The binder covers a patch of a bacterial DNA-binding response regulator where a loop carrying two glutamates lies beside the end of a helix bearing lysines, an alanine and a tyrosine. Everything here about structure and binding is a computational prediction, with no experimental measurement behind it.

The target sequence is: MLKKEMDGLEYQNLKINPLEQTVYYFGEEIPLTNREFQLLYLLLKYQGQVFSKRQIYEQITEDGERVDYHTVEITISRIRKKLEAYSGRTDFIITIRGRGYKFRK

The binder, a 115-residue nanobody, starts as: QVQLQESGGGLVQPGGSLRLSCAASGSISSIRLMGWYRQPPGKQREWVATIFSSGRTNYADSVKGRFAISRDNAKNTVYLQMNDLKPEDTAVYYCNAYTRSSESWGQGTQVTVSS

Modelled complex:
Amino acid sequence: MLKKEMDGLEYQNLKINPLEQTVYYFGEEIPLTNREFQLLYLLLKYQGQVFSKRQIYEQITEDGERVDYHTVEITISRIRKKLEAYSGRTDFIITIRGRGYKFRK
Amino acid sequence: QVQLQESGGGLVQPGGSLRLSCAASGSISSIRLMGWYRQPPGKQREWVATIFSSGRTNYADSVKGRFAISRDNAKNTVYLQMNDLKPEDTAVYYCNAYTRSSESWGQGTQVTVSS
């Protein structure tokens, strides 16, 4: 098994284990759905890069899956609520008006 | 499914104290964390405090040092002890619980702090 194909990521006290598909804040697991995990992982992996809703949609949905990209907005909202509940912070994922979303630096 | 019932709200003078209770029932073994939010008049709902299954707690800056969240596992009840209350603490207080896939909310309890 190649555990290093998806390296673990950290931002301060937020830790992502991509092999287990788990996220922790100060050691407390934040329970995410698969879609929520993939979105958060994408943004943190490319920290600081702005992704449009369409770019995010293409990364978090499977080929032939027919959902609209409003799903991206819903997923972002759910991630933000969970991050706030665990960390008290709302500033991990930043909306760039007219362009998309990024994980803060 | 998890059901939440808040109680303990009321009218209190500035500097006073209240203790809110949130009783959980239903699928309580699935709860990963519980917390308190509040909605001040004319404002959006805002986070107040969280208690994790481990017992660790976290607080909004505006209430640190004045509020304390705790849990009684035997009663499946989470408490919010609110001390040194200020007029800006006036809000409807909501209890919340997260499971892995869902969230549940109580109906809210009114806290009014007035001179």

Residues are numbered sequentially along each chain, not by an antibody scheme. In the starting model, the binder's CDR2 loop meets the target's Phe26, Glu28, Ala85 and Tyr86. CDR1 and CDR3 reach the target's Glu29, Pro31, Lys82 and Tyr86, while framework Trp47 rests on its Glu84 and Gly88. Every mutation is in the binder, and each trial is compared with the reference, the best design so far.

What is the verdict on Phe52Trp + Tyr98Gly + Arg100Ser? Detrimental, by prediction. In the reference, CDR2's Phe52 lies against the target's Glu28 and Tyr86. In CDR3, Tyr98 rests on the target's Lys82, and Arg100 pairs with its Glu29. The variant enlarges one ring, removes another and drops a charge. It has no reliable bound position, and the blame cannot be divided.

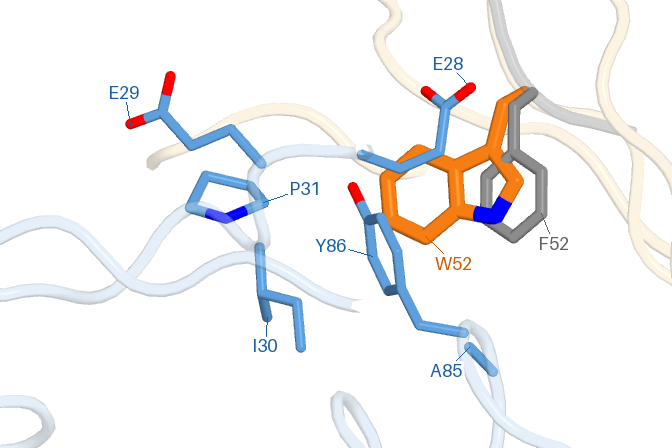
Phe52Trp laid onto the earlier pose near target Glu28 and Tyr86, with the old side chain gray, the new one orange and target residues blue. The close-ups each come from a single predicted structure, whose polar contacts are dashed; the text goes by what most predictions agree on, which may be fewer bonds.

What is the predicted effect of Thr99Val on binding? Negative. Thr99 in CDR3 only grazes the target's Pro31, yet replacing its hydroxyl with a methyl leaves the binding arrangement uncertain. So faint a contact does not explain the loss.

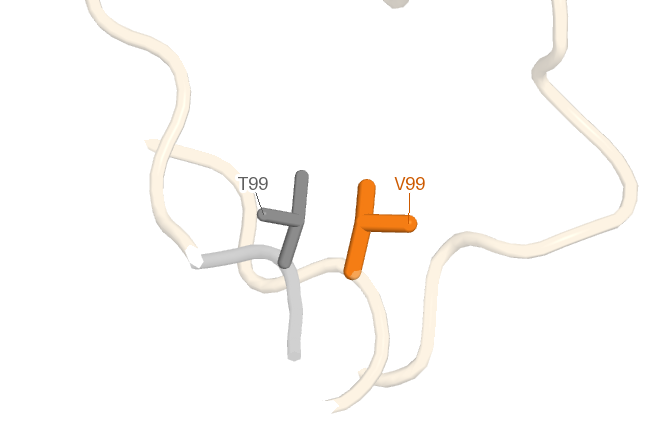
Thr99Val, with no target residue near enough to draw.

Does Arg56Lys + Tyr98Gln + Arg100Tyr help or harm binding? It is predicted to harm it. Arg56 in CDR2 leans on the target's Phe26 and hydrogen-bonds to its backbone. Lysine keeps the charge but offers fewer hydrogen-bond donors, while the other mutations remove the ring beside target Lys82 and the charge facing target Glu29. Any of these could be why the variant cannot be placed dependably.

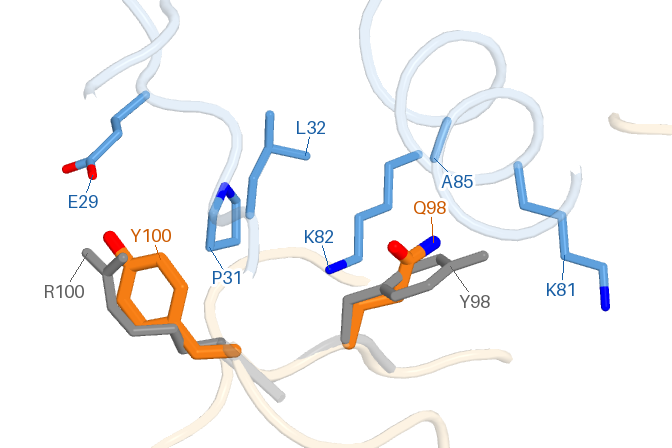
Arg100Tyr and Tyr98Gln laid onto the earlier pose near target Glu29, Pro31 and Lys82.

If the binder carried Leu33Asn + Arg56Ser + Glu103Asp, would its binding get stronger? No, it is expected to weaken. Leu33 in CDR1, which touches the target's Tyr86, turns polar. Serine lacks Arg56's reach toward target Phe26, and CDR3's Glu103, just brushing target Lys81, gets shorter. No trustworthy complex emerges to separate these effects.

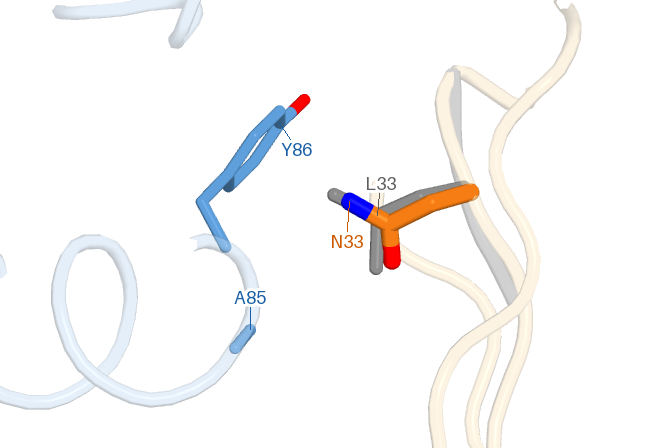
Leu33Asn laid onto the earlier pose beside target Ala85 and Tyr86.

Should we keep or toss Arg56Phe? Toss it, since predicted binding worsens. A phenyl ring might stack on the target's Phe26, but it cannot donate arginine's hydrogen bond to the backbone there. The variant's placement is unresolved, suggesting that this position needs more than a surface to lean on.

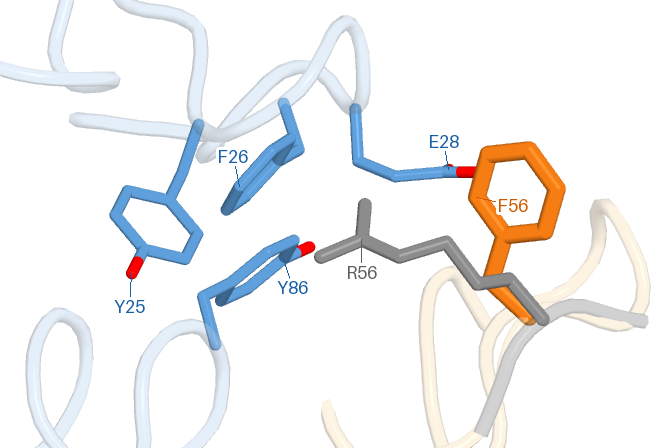
Arg56Phe laid onto the earlier pose near target Tyr25, Phe26 and Glu28.

How does the verdict fall on Phe52Thr? Beneficial, with a large predicted gain. Phenylalanine only lay against the target's Glu28 and Tyr86, whereas threonine both touches Glu28 and hydrogen-bonds to it. Binder Leu33 now reaches target Ala85, Arg56 bonds to the target's Tyr86 backbone, and Asn58 meets target Ser87, although binder Arg32 leaves target Pro31. A small hydroxyl-bearing residue probably suits the carboxylate and lets its neighbors settle closer. This design becomes the reference.

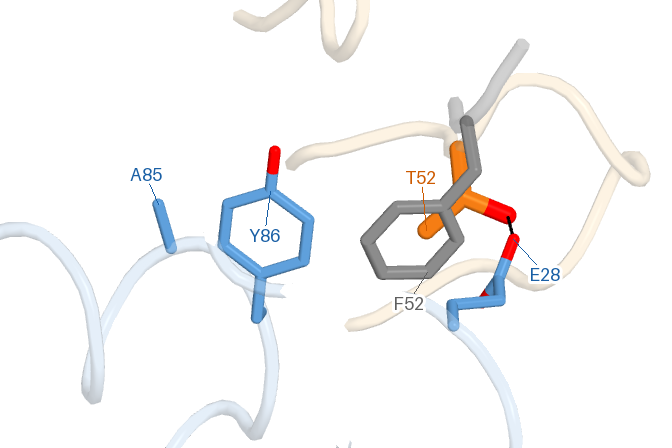
Phe52Thr with target Glu28, Ala85 and Tyr86.

What effect does Tyr98Trp have on modelled binding? Neutral. The binder's Tyr98 now sits on target Ala85, and tryptophan lies on target Lys81 and Lys82 instead. Binder Arg32, Thr52 and Ser54 gain contacts, but Glu103 loses the salt bridge it makes to target Lys81 in the reference. The gains and losses seem to cancel, and Tyr98 stays.

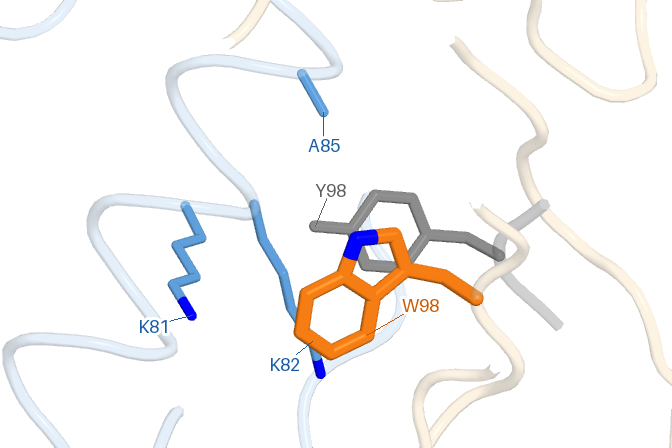
Tyr98Trp with target Lys81, Lys82 and Ala85.

Put plainly, does Asn58Phe help or harm? It harms predicted binding severely. Asn58 in CDR2 hydrogen-bonds to the backbone of the target's Tyr86 and fits against its Ser87 and Gly88, where the helix ends. Exposed backbone there probably favors an amide partner. With phenylalanine, which cannot make that bond, no dependable binding mode appears.

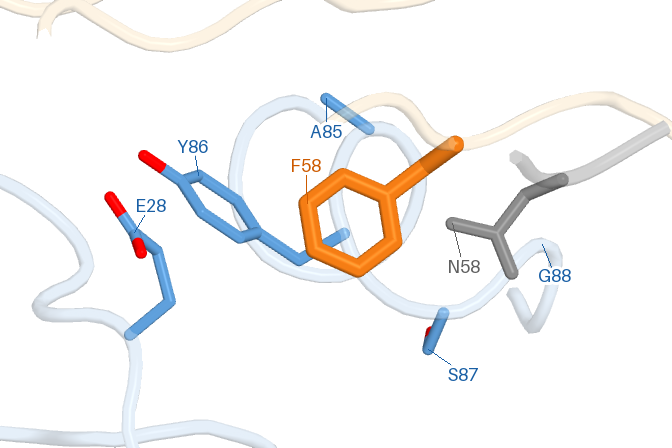
Asn58Phe near target Tyr86, Ser87 and Gly88.

Would binding get stronger with Thr50Glu? No, it is computed to become far weaker. Thr50 in CDR2 touches the target's Ala85 and hydrogen-bonds to its backbone. The variant has no clear seat on the target, perhaps because the carbonyl oxygens at a helix's end make poor neighbors for a negative charge.

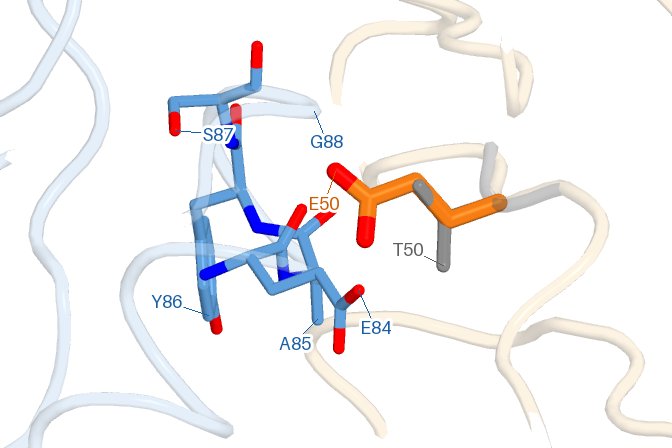
Thr50Glu laid onto the earlier pose near target Glu84, Ala85 and Tyr86.

Is Arg100Asn one to keep or to toss? Either, as predicted binding is about the same. Arginine forms a salt bridge with the target's Glu29 and rests on its Pro31, while asparagine merely skims Pro31. The bridge apparently adds little, as is common for ion pairs exposed to water. The reference retains Arg100.

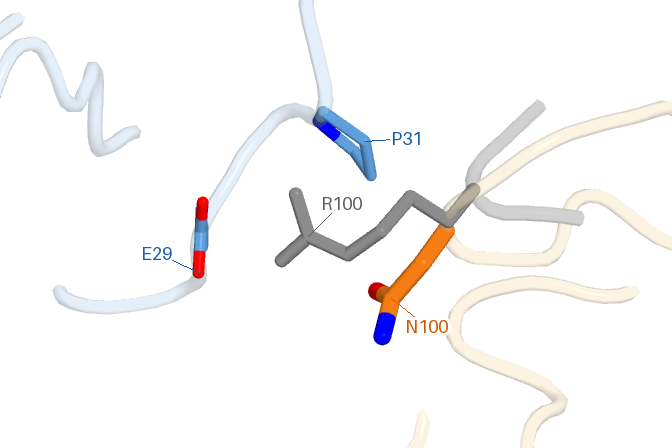
Arg100Asn with target Glu29 and Pro31.

What verdict does Arg56Leu receive? Strongly detrimental to predicted binding. In this reference, Arg56 lies on the target's Tyr25 and Phe26, forms a salt bridge with its Glu28 and bonds to its Tyr86 backbone. Leucine could supply only nonpolar contact, and the variant's position becomes uncertain. This arginine seems much harder to spare than Arg100.

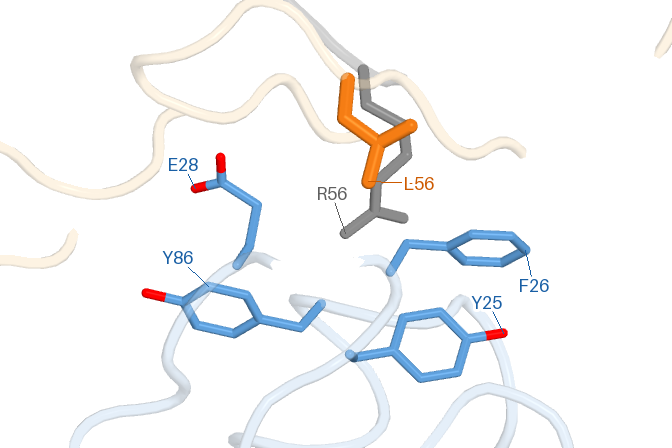
Arg56Leu near target Tyr25, Phe26, Glu28 and Tyr86.

And the effect of Thr50Trp? Negative, and by a wide predicted margin. Threonine's hydroxyl, bonded to the target's Ala85 backbone, gives way to a bulky double ring. No credible complex results, possibly because the indole is too large for the space against the helix.

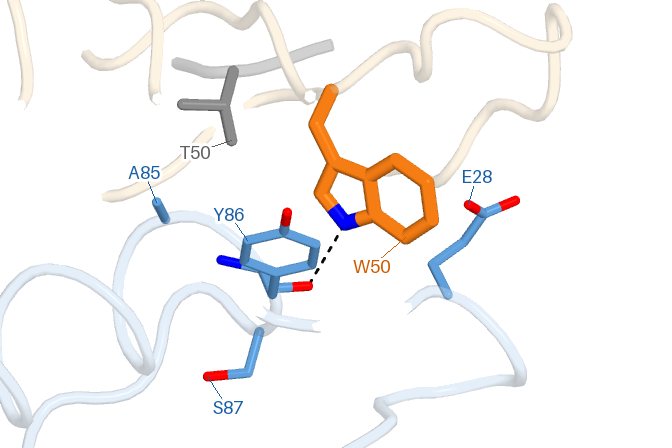
Thr50Trp near target Ala85, Tyr86 and Ser87.

Is binding helped or harmed by Ile28Val + Leu33Ile + Glu103Gly? Harmed, according to the prediction. The binder's position 28, in CDR1, makes no lasting target contact either way, and Ile33 touches target Ala85 and Tyr86 as leucine does. The visible loss is Glu103's salt bridge to target Lys81. That is a plausible cause, though this trial does not isolate it.

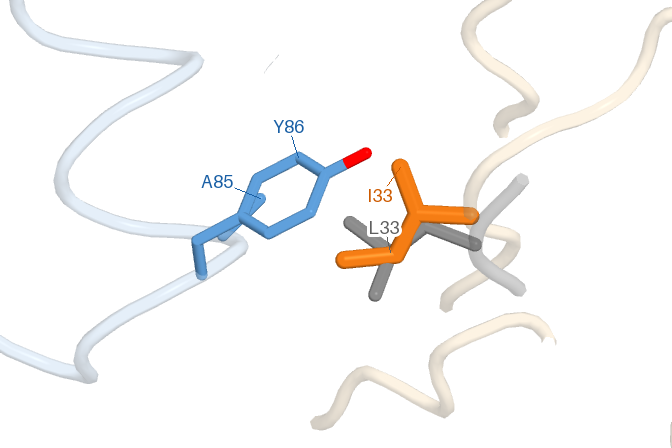
Leu33Ile with target Ala85 and Tyr86.

If the binder had Leu33Tyr + Ser54Pro + Asn58Asp, would it hold on more tightly? No, its predicted hold is much weaker. Tyrosine adds bulk against the target's Ala85 and Tyr86. Proline removes the hydrogen bond from CDR2's Ser54 to target Glu28, and aspartate cannot donate one to the target's Tyr86 backbone as Asn58 does. The variant resists reliable placement, and all three mutations are suspects.

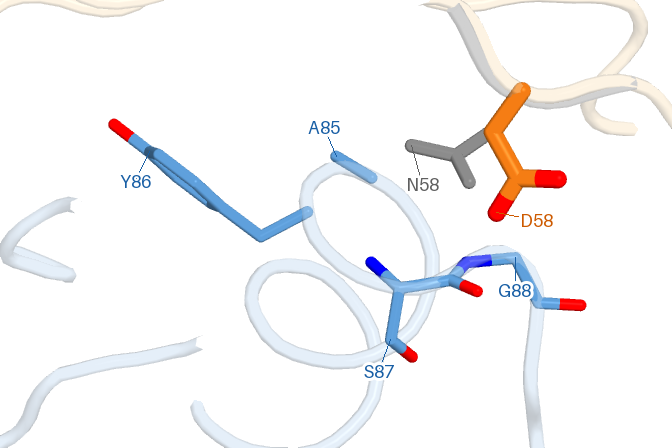
Asn58Asp laid onto the earlier pose near target Tyr86, Ser87 and Gly88.

Keep or toss Arg56Glu, as far as binding goes? Toss, because modelled binding worsens sharply. The positive partner of the target's Glu28 becomes negative, so repulsion probably replaces the salt bridge, and the arrangement is left undefined. Since uncharged replacements also lose, the absence of arginine may be damaging enough.

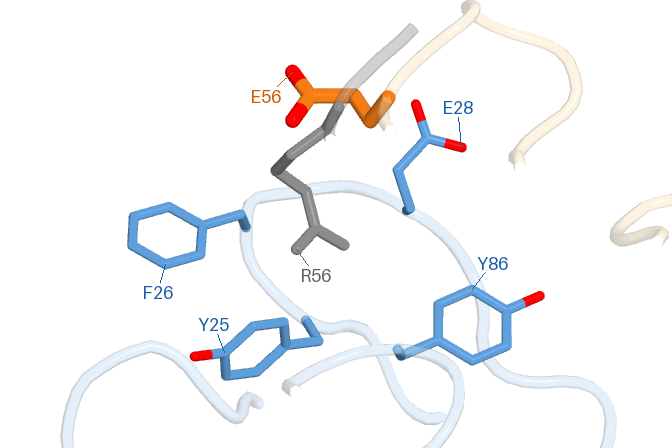
Arg56Glu near target Phe26, Glu28 and Tyr86.

What is the verdict on Thr52Arg? Highly detrimental, in the prediction. Arginine might in principle pair with the target's Glu28, but threonine already hydrogen-bonds to it at close range. The variant finds no convincing fit, which suggests that a short side chain matters more here than a complementary charge.

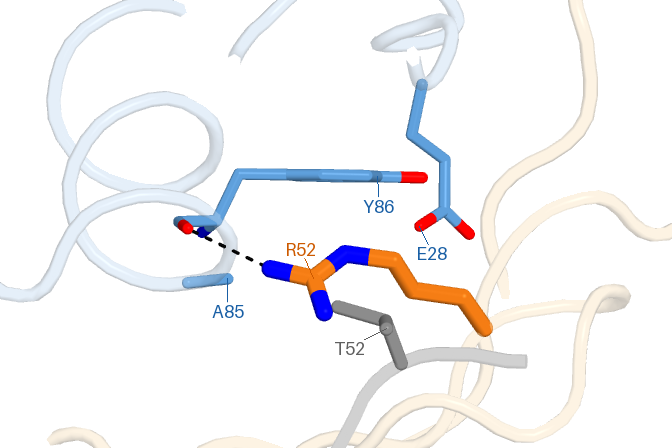
Thr52Arg near target Glu28, Ala85 and Tyr86.

What verdict describes the effect of Leu33Ala + Thr50His + Tyr98Phe? Positive, and the predicted gain is large. Ala33 withdraws from the target's Ala85 and scarcely reaches its Tyr86. His50 still rests on target Ala85, without threonine's hydrogen bond. Phe98 spreads across target Lys82, Ala85 and Tyr86, where tyrosine touched just Ala85.

Binder Arg32 also regains target Pro31 and makes a backbone hydrogen bond with target Tyr86, which Thr52 now touches, while Arg56 lets go of target Phe26 and the Tyr86 backbone. Trimming position 33 may make room for the rings, but this trial cannot apportion credit. All three mutations enter the new reference.

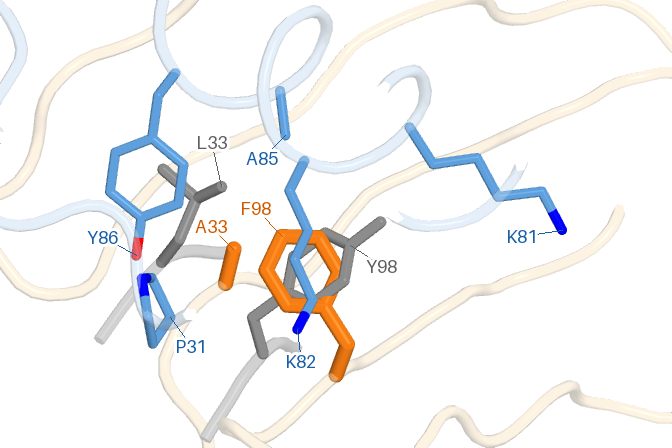
Tyr98Phe and Leu33Ala with target Lys82, Ala85 and Tyr86.

On this reference, does Asn58Phe help or harm? It harms predicted binding. The ring lies on the target's Tyr86, Ser87 and Gly88, and binder Ala33 gains contact with Tyr86. However, asparagine's hydrogen bonds to the target's Ala85 and Tyr86 backbone are gone, and the extra packing apparently cannot replace them.

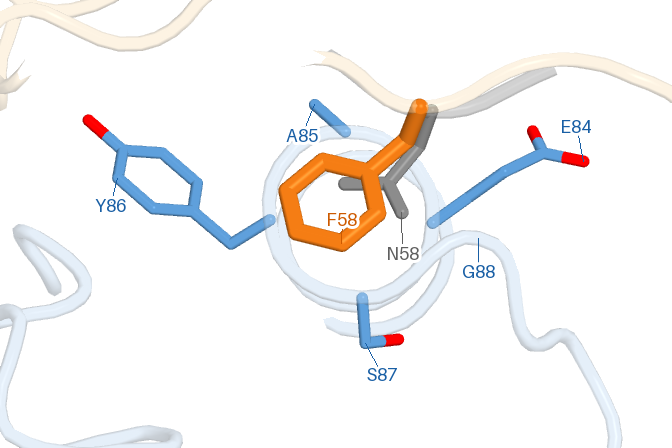
Asn58Phe with target Ala85, Tyr86, Ser87 and Gly88.

Would Ala33Leu make binding stronger? No, it is predicted to make it far weaker. Leucine recovers its contacts with the target's Ala85 and Tyr86, but binder Phe98 loses both and shifts toward target Lys81. The two side chains seem to compete for one surface. This single reversal shows that alanine matters to the prediction when His50 and Phe98 are present.

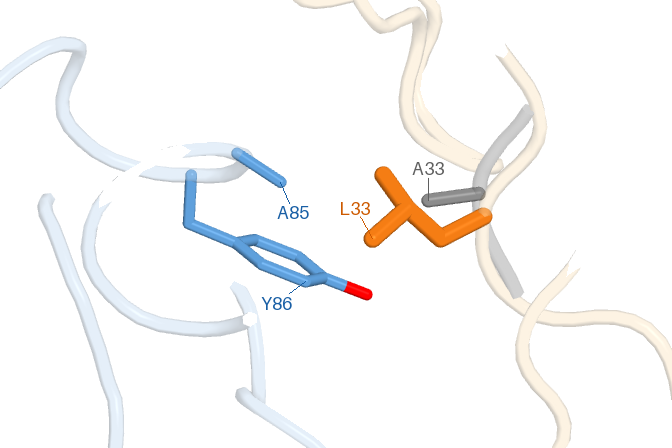
Ala33Leu with target Ala85 and Tyr86.

The best design overall carries Leu33Ala + Thr50His + Phe52Thr + Tyr98Phe. It is predicted to bind far better than the starting nanobody, and its interface is modelled with confidence.

Its sequence is: QVQLQESGGGLVQPGGSLRLSCAASGSISSIRAMGWYRQPPGKQREWVAHITSSGRTNYADSVKGRFAISRDNAKNTVYLQMNDLKPEDTAVYYCNAFTRSSESWGQGTQVTVSS

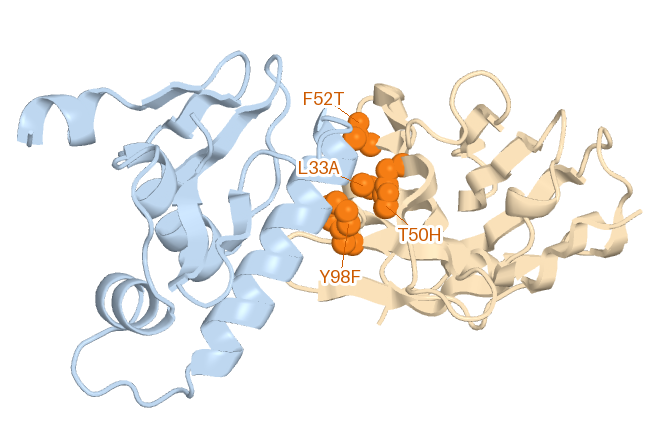
The whole final complex, with the target pale blue, the binder pale orange and side chains that differ from the start as orange spheres.

What, then, does this target want? Around its Glu28, the predictions favor hydrogen bonds from a small Thr52 and from Ser54, plus a salt bridge from Arg56. At the end of its helix, they favor the amide of Asn58 bonding to the Ala85 and Tyr86 backbone. Across its Lys82, Ala85 and Tyr86, they favor Phe98 with a small Ala33 leaving room, in a combination that includes His50, whose own contribution is untested.

Binder Trp47, Arg32 and Glu103 complete the modelled interface, the last through a salt bridge to target Lys81 that may be worth keeping. Binder position 100 accepts asparagine about as well as arginine. The predictions argue against bulk at binder position 52, replacing Arg56, phenylalanine at 58, glutamate or tryptophan at 50, valine at 99, and leucine at 33 once His50 and Phe98 are in place.